Side-chain chemistry at a nanobody interface with a bacterial acetyltransferase domain

The site on this bacterial N-acetyltransferase domain-containing protein posed a mixed chemical problem. Glutamates sat among leucines and alanines on a helix, an arginine projected from a nearby strand, and proline-rich loops bordered both. A nanobody had to cover the nonpolar surface while accommodating charges of both signs. All structures and binding effects described here were predicted by computation, and none was measured.

Target sequence: MEIIRSCQTSDLAGLLELYAELRPHDATLPGPQAMECWQQLLNSPHTEIIVAEIDGRLASTCQLGLVPTLTNGGQPFGIIEHVVTSAPYRRQGLSRKVIEKALSLAWEMGCYKVMLLSGENRPEAHQLYEKIGFQSGIERGFVIKKPINSDPG

Starting nanobody: EVQLVESGGGVVQPGGSLRLSCAASGFTGDILTMHWYRQAAGIERELIARIIIDGRPEYVDSVKGRFTISRDNSENTMYLQMNSLRAEDTGLYYCAALIKNDETLSFYYYWGQGTLVTVSS

Predicted structure:
Amino acid sequence: MEIIRSCQTSDLAGLLELYAELRPHDATLPGPQAMECWQQLLNSPHTEIIVAEIDGRLASTCQLGLVPTLTNGGQPFGIIEHVVTSAPYRRQGLSRKVIEKALSLAWEMGCYKVMLLSGENRPEAHQLYEKIGFQSGIERGFVIKKPINSDPG
Amino acid sequence: EVQLVESGGGVVQPGGSLRLSCAASGFTGDILTMHWYRQAAGIERELIARIIIDGRPEYVDSVKGRFTISRDNSENTMYLQMNSLRAEDTGLYYCAALIKNDETLSFYYYWGQGTLVTVSS
């Protein structure tokens, strides 16, 4: 049975498994820290995590962030991150379904746009986003990461 | 300290078989899910099979019908029986596990170090 829904408190274990597939080289988040981060995400009015559940297992997810603004008539904009479908469940349209659910929520919340960034070496992901309706090449993305050694101060 | 130790890798001819093992130790609590990942040269590691605590296995299409995952909860050990091996099965095979820690009631995801499987004629 396939269910596309917002995440629930009980989804932490399944999400950790999906995120390990997405980012296999991340350091393991300690359990107490993972629980604190999880509670912050569940309680945030500006974050929605969408999951696809197949027969009781989480098979796919994406994360929607909402950014309030004073421009565009006070309409927020959305950002999608952490799109992953577990390997046994690929090629069943699940990534599309979780992203489309996130878009539906963004529109219901009054977003005037939703954007995402995708790595340059992800052509199958790029094709998926374009088929959903995302446009590439209309803006230029820039990323800066926190330096490893912050200034003393 | 939690450890996952893979064994059973080696060199085998196409059409042959290997059985991989992954033993988990150094924890209190339950292993909720165990996983096998494969990493070929120049490719990111990918999930190929997993099994949950109740023993229901899941496989990617490229290994269905050839590979069988199983677990022995009494020994905290998972196995991967690999039959009808092909050249494209060559790679490092990693065990991973989601473990619920009894003392903190928290979940942790652990990786093994990998065991090499080479399929060559």

Residues are numbered sequentially along each chain, without an antibody numbering scheme. Each step mutated the running best nanobody and was compared with it.

1. Arg56Phe replaced a CDR2 arginine that made a backbone hydrogen bond to target Arg57, despite their like charges. Predicted affinity decreased, and the starting design was kept. The variant could not be placed reliably, so any relief of repulsion apparently failed to compensate for exchanging a flexible, polar side chain for a ring.

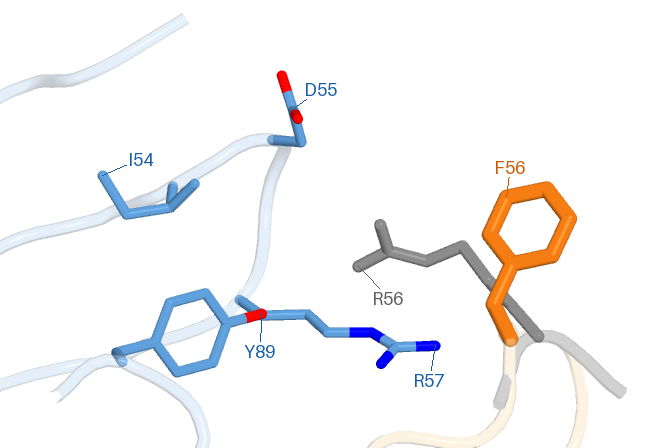
Arg56Phe near target Asp55, Arg57 and Tyr89, with the old side chain gray, the new one orange and target residues blue. Each close-up shows one of several predicted models, with close polar atoms joined by dashes; the discussion ignores those that don't recur across predictions.

2. Glu58Phe + Tyr59Met changed adjacent CDR2 residues. Glu58 formed a salt bridge with target Arg57, lay against Pro88 and hydrogen-bonded to Tyr89, whereas Tyr59 only grazed that proline. The calculation disfavored the pair and gave no dependable binding geometry. Loss of the well-connected carboxylate seemed the likelier cause, although the mutations were not separated.

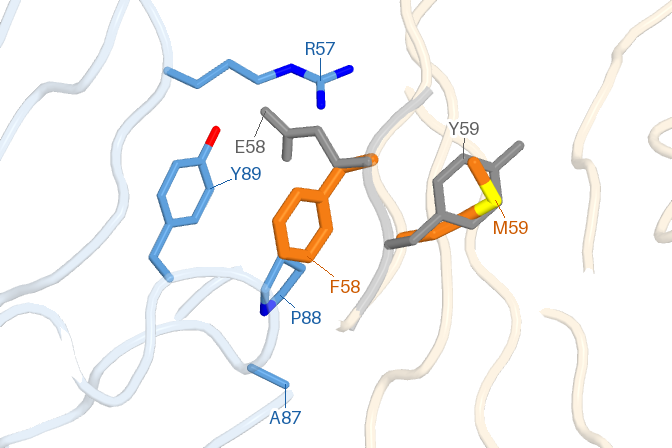
Glu58Phe + Tyr59Met laid onto the earlier pose, beside target Arg57, Pro88 and Tyr89.

3. Thr33Asn + Glu58Gly altered the CDR1 threonine hydrogen-bonded to target Glu17 and the glutamate linking target Arg57 and Tyr89. Together they were expected to hurt. No convincing complex emerged. Glycine cannot supply a salt bridge, but the asparagine may also have contributed.

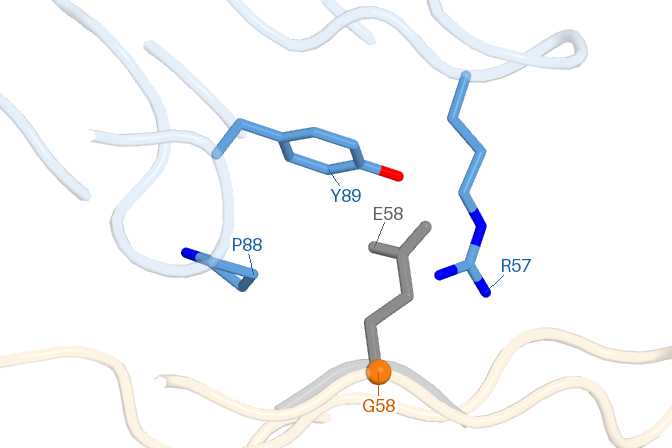
Glu58Gly superimposed on the earlier pose, with target Arg57, Pro88 and Tyr89.

4. Lys100Leu + Tyr108Glu lay in CDR3. Lys100 had no persistent partner, while Tyr108 rested on target Pro30 and Gly31 and hydrogen-bonded to the glycine backbone. Predicted affinity increased, making this the running best. Glu108 still touched target Gly31, Leu100 made no lasting contact, and framework Arg45 gained a hydrogen bond to target His25. The local contacts did not explain the gain, and neither mutation could be credited alone.

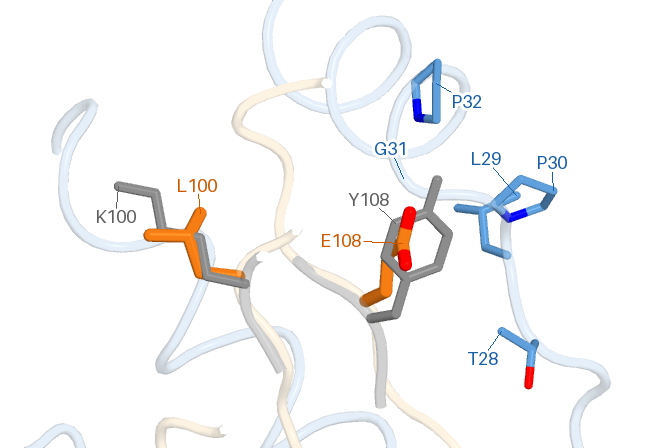
Lys100Leu + Tyr108Glu with the target stretch from Thr28 to Pro32.

5. Leu98Phe enlarged a CDR3 residue lying against Ala13, Leu16 and Glu17 of the target helix. It was favored by the calculation and carried forward. The ring covered the same residues, while contacts shifted elsewhere. Binder Arg50 gained a salt bridge to target Glu21, binder Arg56 a hydrogen bond to the target Asp55 backbone, and binder Leu47 a contact with target Ala87. Framework Tyr37 and Arg45 lost contacts, so the benefit may have come from a resettling of the interface.

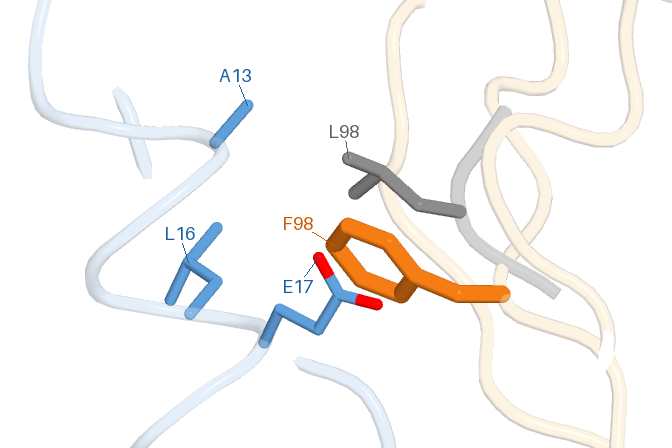
Leu98Phe against target Ala13, Leu16 and Glu17.

6. Arg56Glu + Glu58Trp replaced the arginine now touching target Asp55 and Arg57, along with the glutamate engaging target Arg57, Pro88 and Tyr89. Predicted affinity decreased sharply, and the nanobody's placement became uncertain. An acid at position 56 apparently could not stand in for the one at 58, at least alongside a bulky tryptophan.

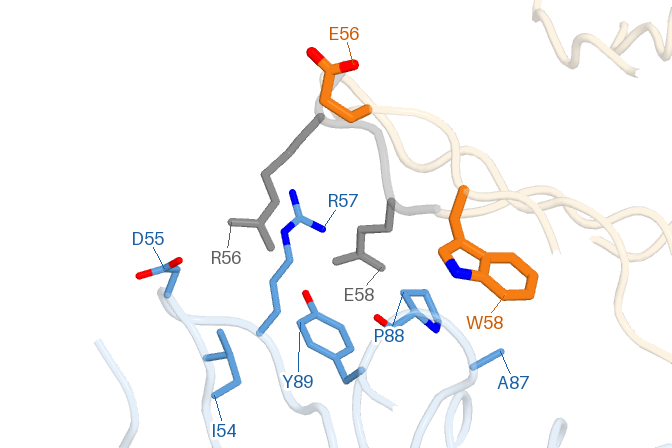
Arg56Glu + Glu58Trp among target Asp55, Arg57, Pro88 and Tyr89.

7. Glu58Tyr changed only the glutamate paired with target Arg57 and Tyr89. This was expected to hurt greatly, and no reliable pose was found. Tyrosine can pack and hydrogen-bond but is neutral and larger, which suggested that the site needed a compact negative charge. That reading also fitted the variants carrying phenylalanine, glycine or tryptophan here.

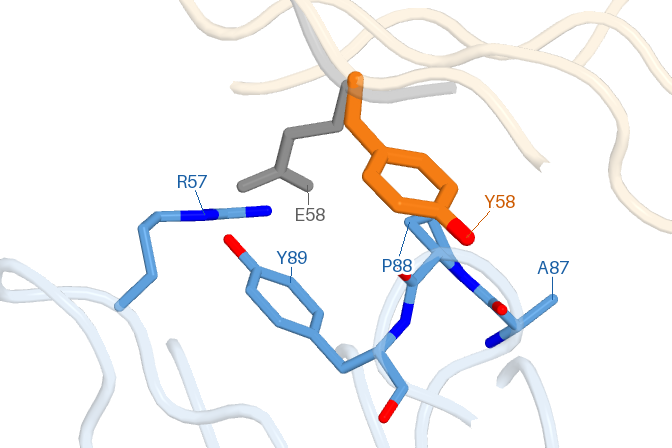
Glu58Tyr placed on the earlier pose, near target Arg57, Pro88 and Tyr89.

8. His35Tyr + Phe107Leu exchanged a CDR1 histidine hydrogen-bonded to target Glu17 and a CDR3 ring covering target Leu12, Ala13 and Leu16. The calculation strongly disfavored the combination and left its docking unresolved. Tyrosine may have crowded the glutamate, leucine may have covered the nonpolar patch less fully, or both.

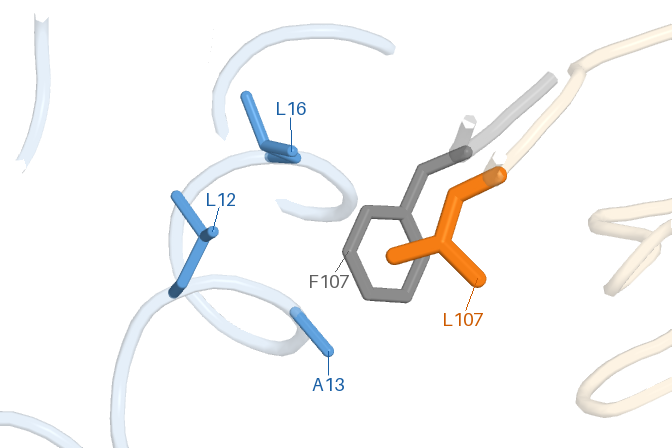
Phe107Leu laid onto the earlier pose, facing target Leu12, Ala13 and Leu16.

9. Tyr59Ala + Phe107His trimmed the CDR2 tyrosine that brushed target Pro88 and changed the ring over target Leu12, Ala13 and Leu16. A large decrease in predicted affinity followed, with no trustworthy geometry. Polar histidine plausibly suited that aliphatic patch poorly, although Tyr59 might also have supported the nanobody's own structure.

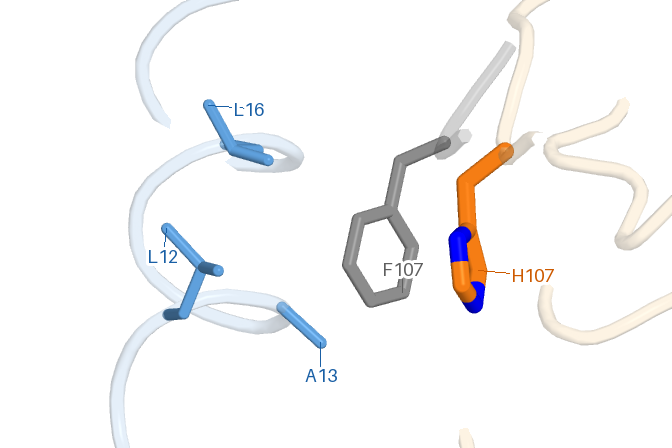
Phe107His overlaid on the earlier pose, with target Leu12, Ala13 and Leu16.

10. Arg56Trp put an indole where arginine had leaned on target Arg57 and hydrogen-bonded to the Asp55 backbone. It was strongly disfavored by the calculation. As with phenylalanine, no clear binding mode resulted. A slender, flexible hydrogen-bond donor probably fitted this edge better than a rigid aromatic group.

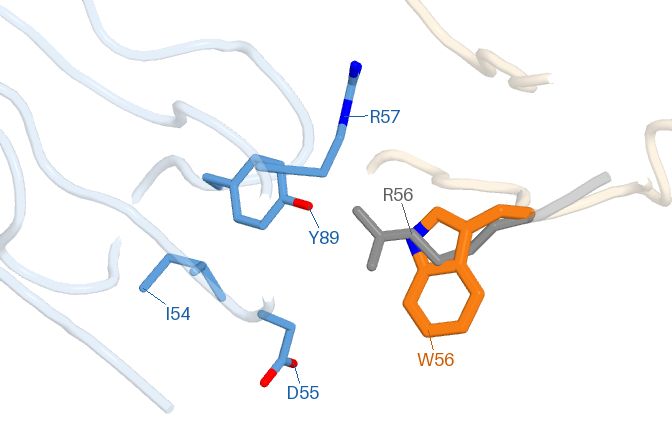
Arg56Trp set onto the earlier pose, beside target Asp55, Arg57 and Tyr89.

11. Arg56Trp + Ser106Lys combined the same replacement beside target Asp55 and Arg57 with mutation of a CDR3 serine hydrogen-bonded to the target Gly31 backbone. Predicted affinity fell steeply. The nanobody adopted a different pose, with Trp56 on target Gly31 and Met35, and Lys106 just reaching target Pro24. Since the tryptophan alone had already been strongly disfavored, this said little about lysine.

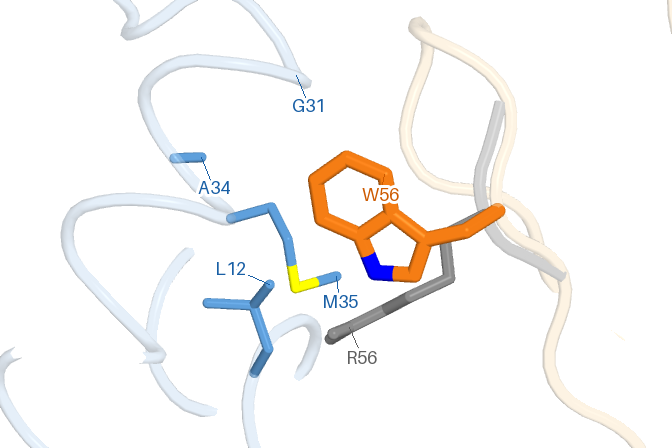
Arg56Trp near target Leu12, Gly31, Ala34 and Met35, with the old binder laid onto the new pose.

12. Ser106Thr added a methyl group to the serine bonded to the target Gly31 backbone. Predicted affinity was essentially unchanged, and serine stayed. Threonine preserved the hydrogen bond and added packing against the glycine, suggesting that either small hydroxyl residue sufficed.

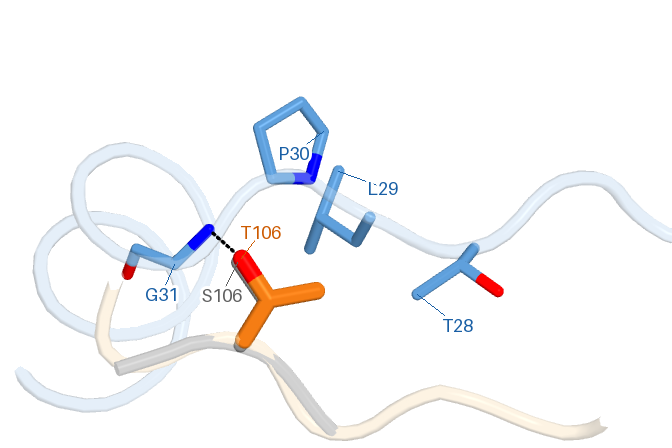
Ser106Thr alongside target Thr28, Leu29, Pro30 and Gly31.

13. Ile53Ser + Tyr109Phe changed a CDR2 isoleucine with no consistent target contact and a CDR3 tyrosine resting on target Ala20. The pair was expected to help and became the running best. Phe109 kept the alanine contact, and Ser53 remained unengaged. Binder Arg50 gained a salt bridge to target Glu17, and the charge of binder Arg56 no longer lay close to target Arg57. Better electrostatics around CDR2 may have mattered, but neither mutation was isolated.

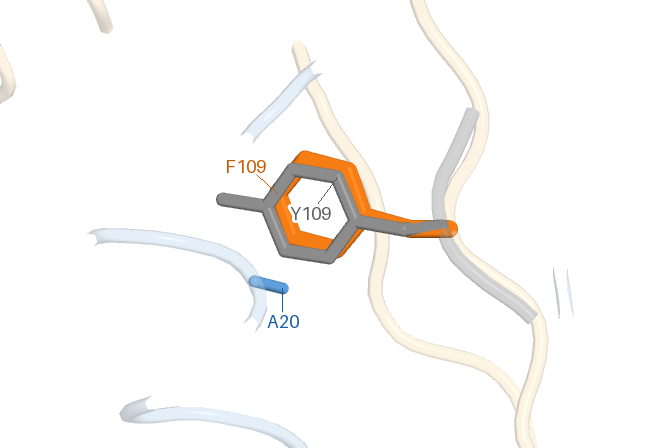
Tyr109Phe beside target Ala20.

14. Phe98Leu restored leucine where the ring had covered target Ala13, Leu16 and Glu17. Predicted affinity increased, and the reversion was kept. Leucine touched the same residues, framework Tyr37 regained target Glu21, and framework Glu44 reached target Pro24 and His25. Meanwhile, target Glu17 lost its hydrogen bond with binder His35 and its salt bridge with binder Arg50. Local contacts did not explain the contrast with step 5; the preferred size here may have depended on the intervening mutations at 53 and 109.

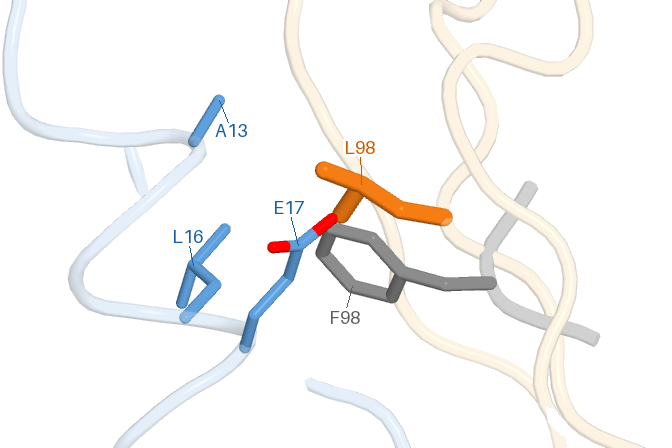
Phe98Leu against target Ala13, Leu16 and Glu17.

15. Ser106Asn substituted an amide for the hydroxyl of the serine that touched and hydrogen-bonded to target Gly31. The calculation showed no real preference, so the running best stood. Asparagine kept the packing without the hydrogen bond, while framework Arg45 gained a bond to target His25 and other loop contacts were lost. The serine's bond therefore seemed dispensable, or at least compensable.

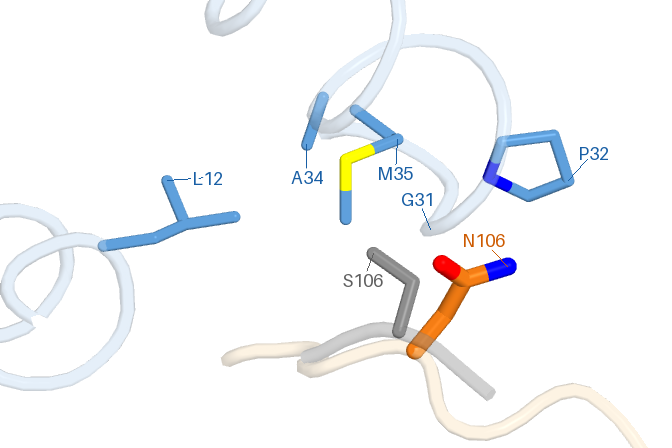
Ser106Asn near target Gly31, Pro32, Ala34 and Met35.

16. Ile52Pro + Phe109Tyr changed a CDR2 residue that skimmed target Arg57 and a CDR3 residue that lay on target Glu17 and Ala20, with a backbone hydrogen bond to Thr28. Predicted affinity held about level, and the pair was not adopted. Tyr109 reproduced the phenylalanine's contacts, Pro52 settled against target Arg57, and binder Asp54 and Arg50 gained salt bridges to target Arg57 and Glu17, respectively. The cost of desolvating those charges may have offset their pairing.

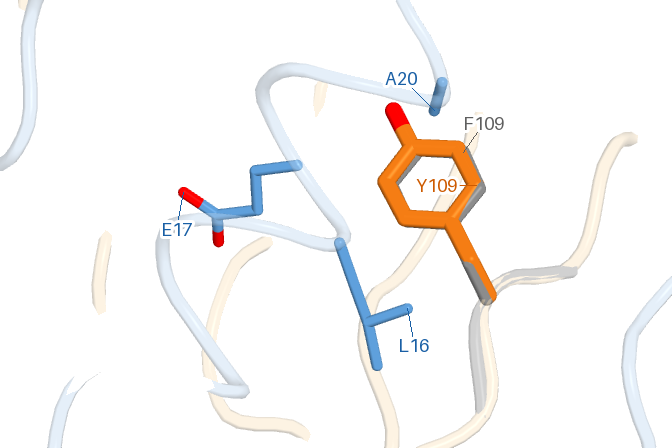
Phe109Tyr with target Leu16, Glu17 and Ala20.

17. Thr33Arg introduced a positive charge where the CDR1 threonine touched and hydrogen-bonded to target Glu17. It was expected to hurt severely, and the complex could not be modelled with confidence. Despite the complementary charge, arginine was probably too long for such a close contact.

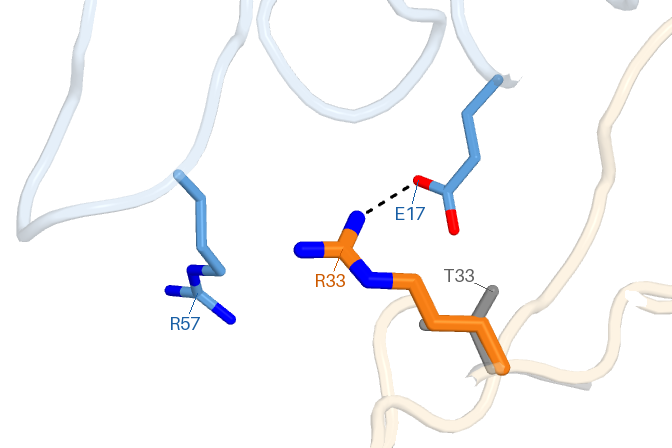
Thr33Arg near target Glu17 and Arg57.

The best design overall came from step 14 and had far higher predicted affinity than the start, with a confidently modelled interface. It carried Ile53Ser + Lys100Leu + Tyr108Glu + Tyr109Phe.

Final nanobody: EVQLVESGGGVVQPGGSLRLSCAASGFTGDILTMHWYRQAAGIERELIARIISDGRPEYVDSVKGRFTISRDNSENTMYLQMNSLRAEDTGLYYCAALILNDETLSFEFYWGQGTLVTVSS

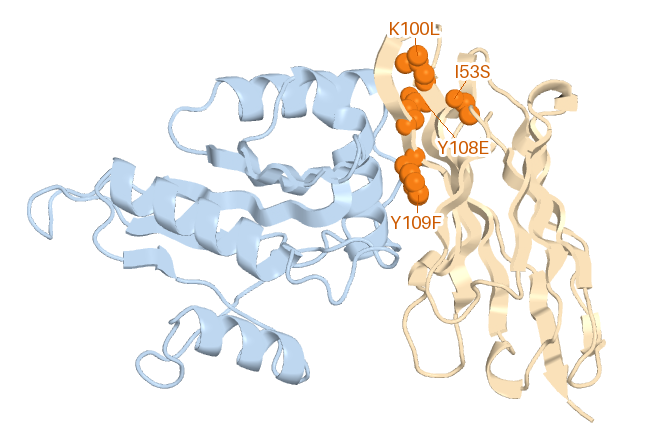
The final complex, with the target pale blue, the binder pale orange and side chains differing from the start as orange spheres.

The predictions favored a binder with glutamate at 58 to meet target Arg57 and Tyr89, and a small hydrogen-bonding residue at 33 against target Glu17, with binder His35 alongside. In the final model, binder Arg50 and Glu46 paired with target Glu21 and Arg90, while framework Leu47 and Val60 covered target Pro88. Hydrophobic side chains at 98, 107 and 109 covered the target helix, although the case for Phe107 rested on paired mutations. Binder Trp111 and Glu44 met the loop at target Pro24, and position 106 tolerated serine, threonine or asparagine beside target Gly31. The calculations argued against replacing Glu58, putting aromatic rings in place of Arg56, or introducing a long cation at 33 simply because an acid lay nearby.